# Editing a minibinder against a DksA C4-type domain protein

The target is a bacterial protein containing a DksA C4-type domain, and the binder is a helical miniprotein of 93 residues.

Target sequence: MRLELQAELFSRYPNVFRKPGKRRITFEIMDCAEEIVRDDTAPIDERGIECGDGWFAIIDRLSCACENEIELLISRGVDKTLWPRVAQIKEKLCGLRFYVNGQISDQLRSQILQAVDDEGESYRTCELCGAAGRLREGSWLRTYCDNCDAEFVANRRHSAH

Starting binder: DLRELLKGADPSKLSKEEKKELYEELVAAAEKIYGGDKEIVDSIKLFAVAVVKGGEEARRKYASDYIIEQVLELAEENPEFREVLAAFLQRFQ

Folding the sequences together gives this model.
Amino acid sequence: MRLELQAELFSRYPNVFRKPGKRRITFEIMDCAEEIVRDDTAPIDERGIECGDGWFAIIDRLSCACENEIELLISRGVDKTLWPRVAQIKEKLCGLRFYVNGQISDQLRSQILQAVDDEGESYRTCELCGAAGRLREGSWLRTYCDNCDAEFVANRRHSAH
Amino acid sequence: DLRELLKGADPSKLSKEEKKELYEELVAAAEKIYGGDKEIVDSIKLFAVAVVKGGEEARRKYASDYIIEQVLELAEENPEFREVLAAFLQRFQ
Repeated sequence: MRLELQAELFSRYPNVFRKPGKRRITFEIMDCAEEIVRDDTAPIDERGIECGDGWFAIIDRLSCACENEIELLISRGVDKTLWPRVAQIKEKLCGLRFYVNGQISDQLRSQILQAVDDEGESYRTCELCGAAGRLREGSWLRTYCDNCDAEFVANRRHSAH
Repeated sequence: DLRELLKGADPSKLSKEEKKELYEELVAAAEKIYGGDKEIVDSIKLFAVAVVKGGEEARRKYASDYIIEQVLELAEENPEFREVLAAFLQRFQ
């Protein structure tokens, strides 16, 4: 995704795209306590958003839903370490992946699935331009509209000549 | 297939000792395969504790959607880990 569009998302939704912090996670297995100390640094922090610009509207809507949930968690006094935080956004196998750390409601999980599931919105949206798209079975398995797919195919044939 | 095994996983039929053994077996396998990467091993530990404890509260506390997807993607990329993870999850069916 272009840096300008990423910067827009990060500015709009500062809590869900917040910088990583260190966390201490403790748990017990059969009365034996264990501790994990981890840095929350994730692919979003190092590589940004790893998909085309065409999914910006989907990502904006999901990020807004996450930020709205964080506002509710703030009003309830929920600890910041439990708030949803985007860890990775990418294209994989023709579809959008939108992975979060922290706690998300069943409603928010359902909204994410409606976009990223095999029958979800990202499989019907051109990754490059955001127009109506479909799975392309050519040289590269991607979700493109007819125009973007035709342009991609033409560029490959031109390069081979 | 691994997602369906995860969805159907129910620790309530297992003894405390069985849960401990299953946790330790998965973690030992993860350390054998990924022991040079603390972040990966820790993600597998968090996944394992969420499955062993069970229920929505344990999942929300330990195994975020990112942790779950990271562990499932590791299994897609590594057939040895995929077999270990499938065997682990099958014990909770």

The site lies mostly on the target's strands and loops. One part, from I25 to R38, mixes hydrophobic and charged side chains. Another surrounds Y99 and N101 and includes the positive K90, K92 and R109.

All structures and binding effects here are computed estimates that experiments would need to confirm. Each mutant is compared with the parent sequence, meaning the best design so far. Edited positions always belong to the binder.

## Mutant 1: K19→L

K19, in helix 2, has no steady contact with the target. What happens when it becomes hydrophobic leucine?

Result: The prediction puts the mutant about level with the parent sequence, which stays. Leucine finds no lasting partner either, so the target probably senses little of the change.

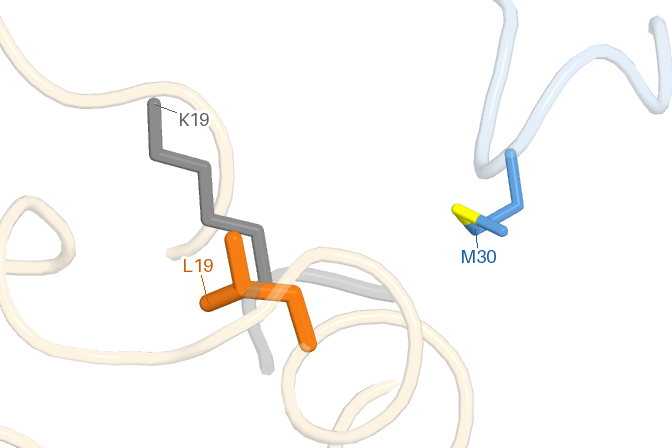
K19→L near target M30, with the old side chain gray, the new one orange and the target's residues blue. The close-ups each come from a single predicted structure, whose polar contacts are dashed; the text counts only contacts that most of the models share.

## Mutant 2: Y66→K

Y66, in helix 5, rests against target P43, A87, Q88, Y99 and N101, and its backbone hydrogen-bonds to that of target V100. How does lysine fare here?

Result: It comes out far behind in the prediction and is discarded. The mutant has no reliable placement on the target. A slender, charged chain probably cannot fill the space that suits a broad aromatic ring.

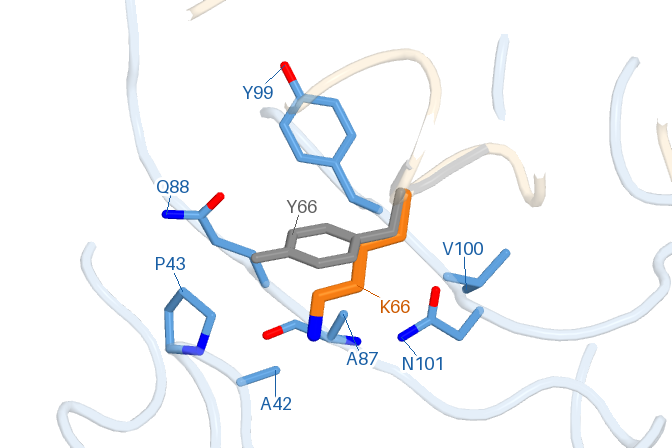
Y66→K laid onto the parent's pose, among target A42, P43, A87, Q88, Y99, V100 and N101.

## Mutant 3: K16→E

K16, in helix 2, only grazes target M30. What does reversing its charge do?

Result: This mutant comes out ahead in the prediction and becomes the parent sequence. E16 lies against M30. Binder K20 leaves target I29 and forms a salt bridge with target D31, while binder K20 and Y23 both reach target C32. Less positive charge beside K20 may help this end of the helix settle.

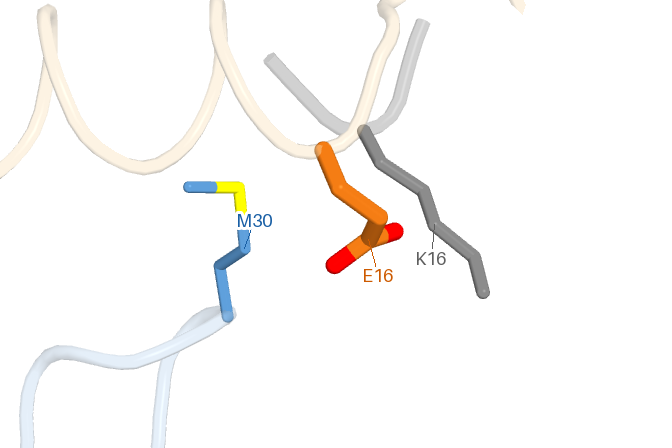
K16→E beside target M30.

## Mutant 4: D42→T

D42, in helix 3, leans on target I36. What follows from substituting neutral, branched threonine?

Result: In the prediction it falls behind, and D42 stays. T42 still touches I36, but binder K38 loses its hydrogen bond to the target V37 backbone. Contacts from binder Y23 to target C32 and binder K45 to target E34 also go. Threonine is less at home in a helix and may unsettle its neighbours.

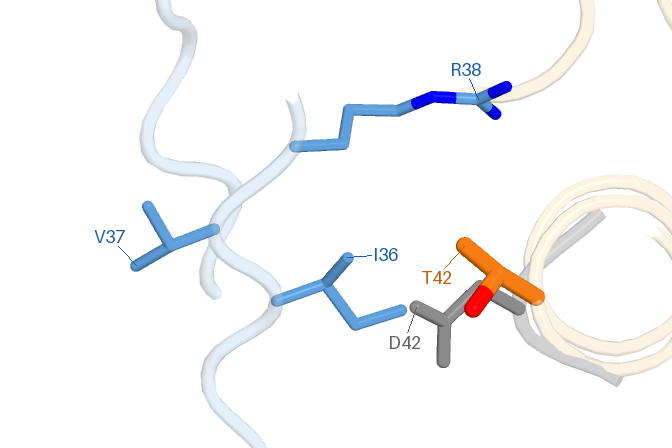
D42→T with target I36, V37 and R38.

## Mutant 5: Y62→L

Y62, in helix 4, lies against target I25 and F27. How does leucine compare on this hydrophobic patch?

Result: Leucine comes out behind in the prediction and is dropped. It merely brushes target I25, T26 and F27, and binder K20 and Y23 lose touch with target C32. Being hydrophobic seems insufficient without the ring's reach and flat face.

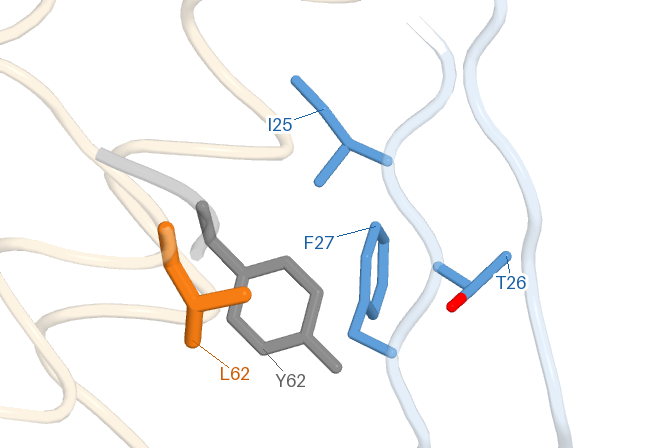
Y62→L facing target I25, T26 and F27.

## Mutant 6: E17→L

E17, in helix 2, touches target M30. What does leucine do beside this methionine?

Result: Neither version pulls ahead in the prediction, so E17 remains. L17 touches M30 too. Glutamate's own carbon chain may already supply what this peripheral contact needs.

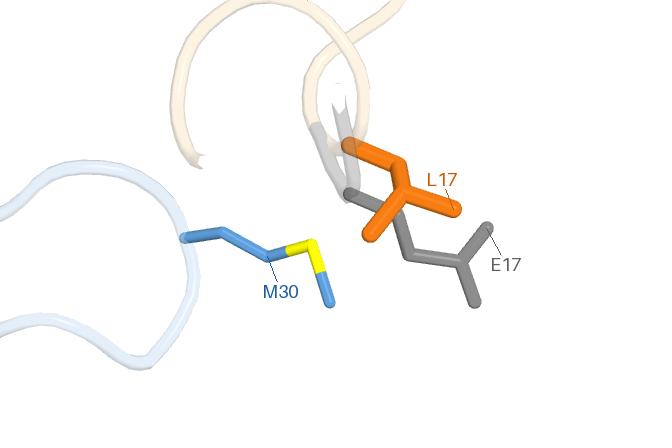
E17→L beside target M30.

## Mutant 7: K38→M

K38, in helix 3, hydrogen-bonds to the backbone of target V37. What happens with methionine, similarly long but uncharged?

Result: The two come out roughly even in the prediction, and the parent sequence is kept. M38 has no steady target contact. The lost hydrogen bond probably contributes little, as is common where water can substitute.

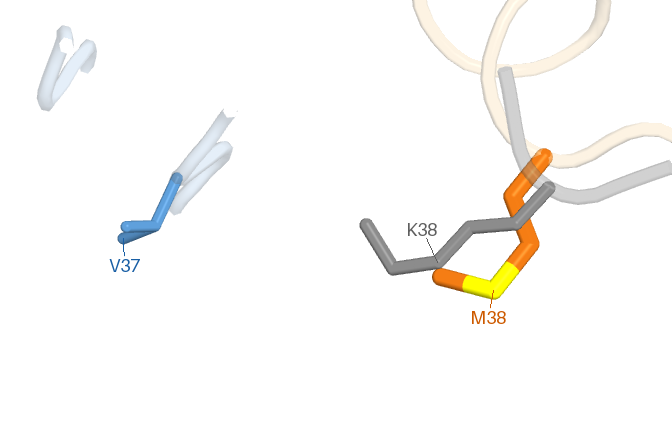
K38→M near target V37.

## Mutant 8: E69→R

E69, in helix 5, sits against target Y99. How does long, positive arginine fare there?

Result: Arginine ends up behind in the prediction and is not kept. It still touches Y99, so the contacts do not explain the drop. A bulky charged group may be awkward beside the ring, especially with target K90 nearby.

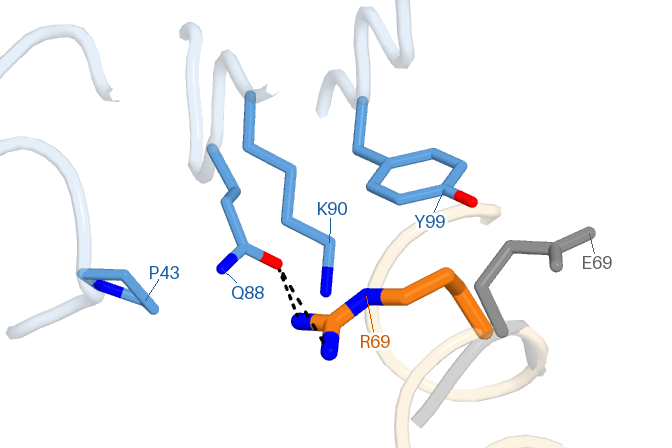
E69→R with target P43, Q88, K90 and Y99.

## Mutant 9: E69→D

Aspartate keeps the charge of E69 on a chain one carbon shorter. What does that mean for the contact with target Y99?

Result: The prediction places this mutant behind the parent sequence, so E69 stays. D69 hydrogen-bonds to Y99 instead of packing against it. Binder R60 gains a salt bridge with target D106, while binder E76 loses one with target K92. Nonpolar contact may suit this spot better than a charge held close to the ring.

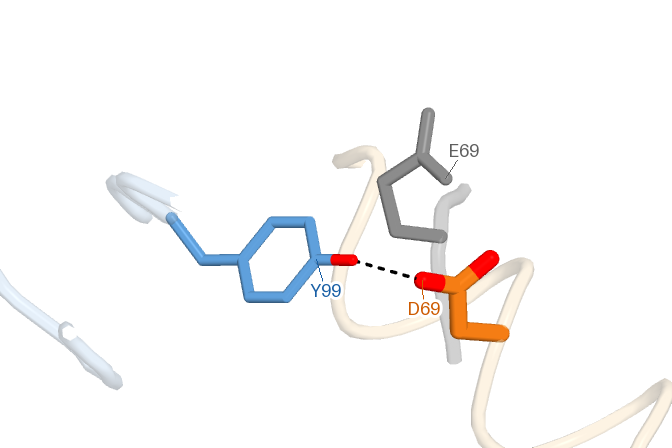
E69→D beside target Y99.

## Mutant 10: Y23→M

Y23, in helix 2, contacts target F27, I29, C32 and E34, and hydrogen-bonds to E34. What is the effect of flexible methionine?

Result: The mutant lands far behind in the prediction and is set aside. Its position on the target becomes uncertain. Methionine lacks both the hydroxyl and the rigid ring that probably hold this part of the interface together.

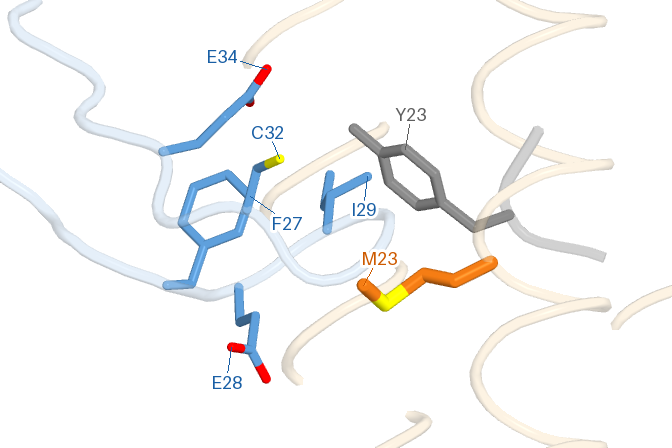
Y23→M with target F27, E28, I29, C32 and E34.

## Mutant 11: E4→K

E4, in helix 1, makes no lasting target contact. Does the sign of its charge matter?

Result: The prediction is essentially unchanged, and so the parent sequence stands. K4 is also out of contact, presumably too distant for its charge to count.

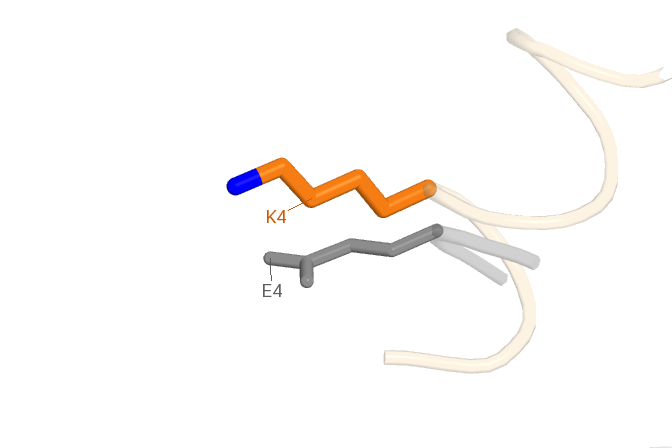
E4→K, with no target residue close enough to be drawn.

## Mutant 12: E73→D

E73, in helix 5, forms salt bridges with target K90 and K92 and also lies against K92. What does shortening it do?

Result: Aspartate comes out behind in the prediction, leaving E73 in place. Both salt bridges survive, but the packing against K92 disappears. Glutamate's extra carbon probably provides useful contact alongside the charge pairing.

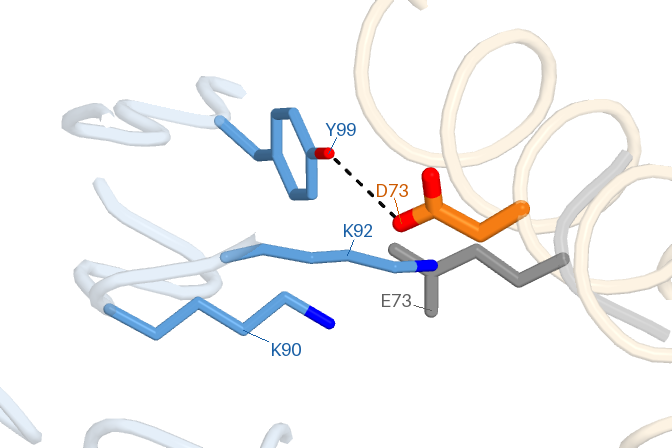
E73→D with target K90, K92 and Y99.

## Mutant 13: L46→Q

L46, in helix 3, touches target I25, I36 and R38. How does polar glutamine do among them?

Result: Glutamine comes out ahead in the prediction, and the new parent sequence carries both E16 and Q46. Q46 gives up I36, keeps I25 and hydrogen-bonds to R38. Binder E39 and D42 also engage R38, though binder Y62 loses target I25. Glutamine likely suits this boundary, offering carbon to the isoleucine and an amide to the arginine.

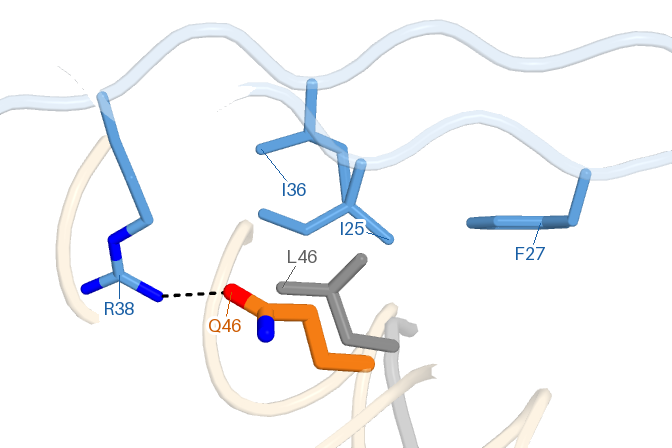
L46→Q among target I25, F27, I36 and R38.

## Mutant 14: R59→S

R59, in helix 4, sits close to target R109, which shares its positive charge. What happens with small, neutral serine?

Result: The prediction leaves this mutant far behind, and R59 is retained. S59 has no steady target contact. Farther away, binder Y23 loses its packing on target F27 and its hydrogen bond to target E34, while binder K45 and Q46 gain contact with F27. The local contacts do not explain the loss; serine may weaken helix 4 and shift the binder.

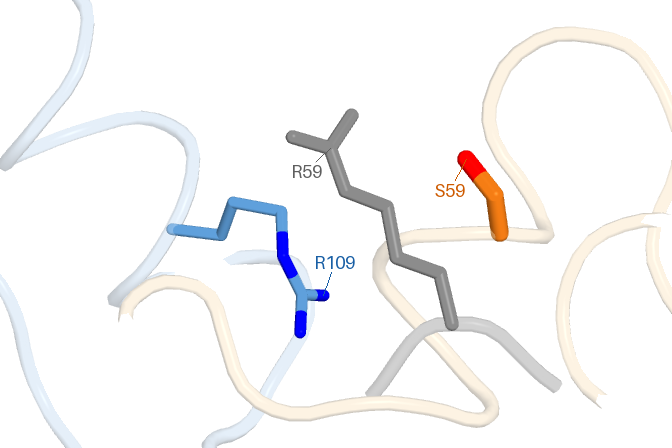
R59→S near target R109.

## Mutant 15: E69→A

E69 still rests against target Y99. What does trimming it to alanine's methyl group do?

Result: Alanine comes out ahead in the prediction and joins the parent sequence. A69 keeps the Y99 contact, and binder Y62 regains target I25. Taken with the arginine and aspartate mutants, this suggests a spot suited to a small, uncharged, helix-favoring residue.

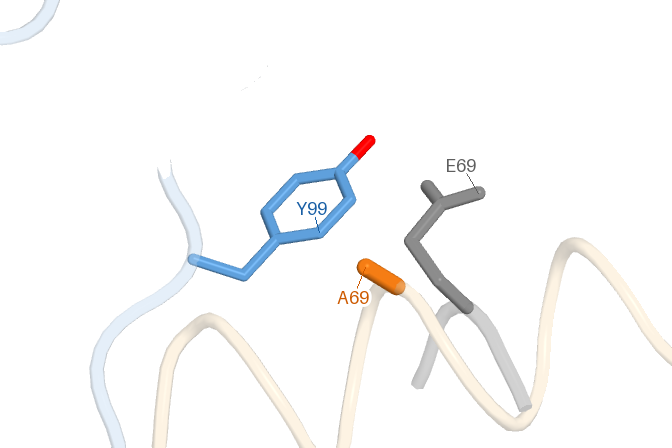
E69→A beside target Y99.

## The resulting design

The best design carries K16→E, L46→Q and E69→A. It comes out far ahead of the starting binder in the prediction, with a confidently modelled interface.

Final binder: DLRELLKGADPSKLSEEEKKELYEELVAAAEKIYGGDKEIVDSIKQFAVAVVKGGEEARRKYASDYIIAQVLELAEENPEFREVLAAFLQRFQ

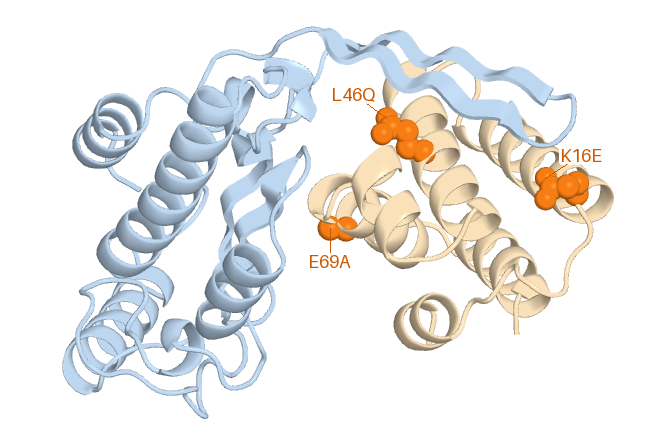
The final complex, with the target pale blue, the binder pale orange and the side chains that differ from the start as orange spheres.

## What this target wants from a binder

The predictions favor aromatic rings on both parts of the site: binder Y23 and Y62 against the patch around target F27, and binder Y66 between target P43, Y99 and N101. Each non-aromatic replacement tried falls behind, by a large margin at 23 and 66.

Around these rings, they favor glutamine at 46 to span target I25 and R38, alanine at 69 against target Y99, and glutamate at 73, with its full reach, against target K90 and K92. Glutamate is also preferred to lysine at 16, beside target M30.

The predictions argue against charged residues at 69, threonine in place of D42, and serine in place of R59, even though that arginine sits near a like charge. The edits tried at 4, 17, 19 and 38 make little predicted difference.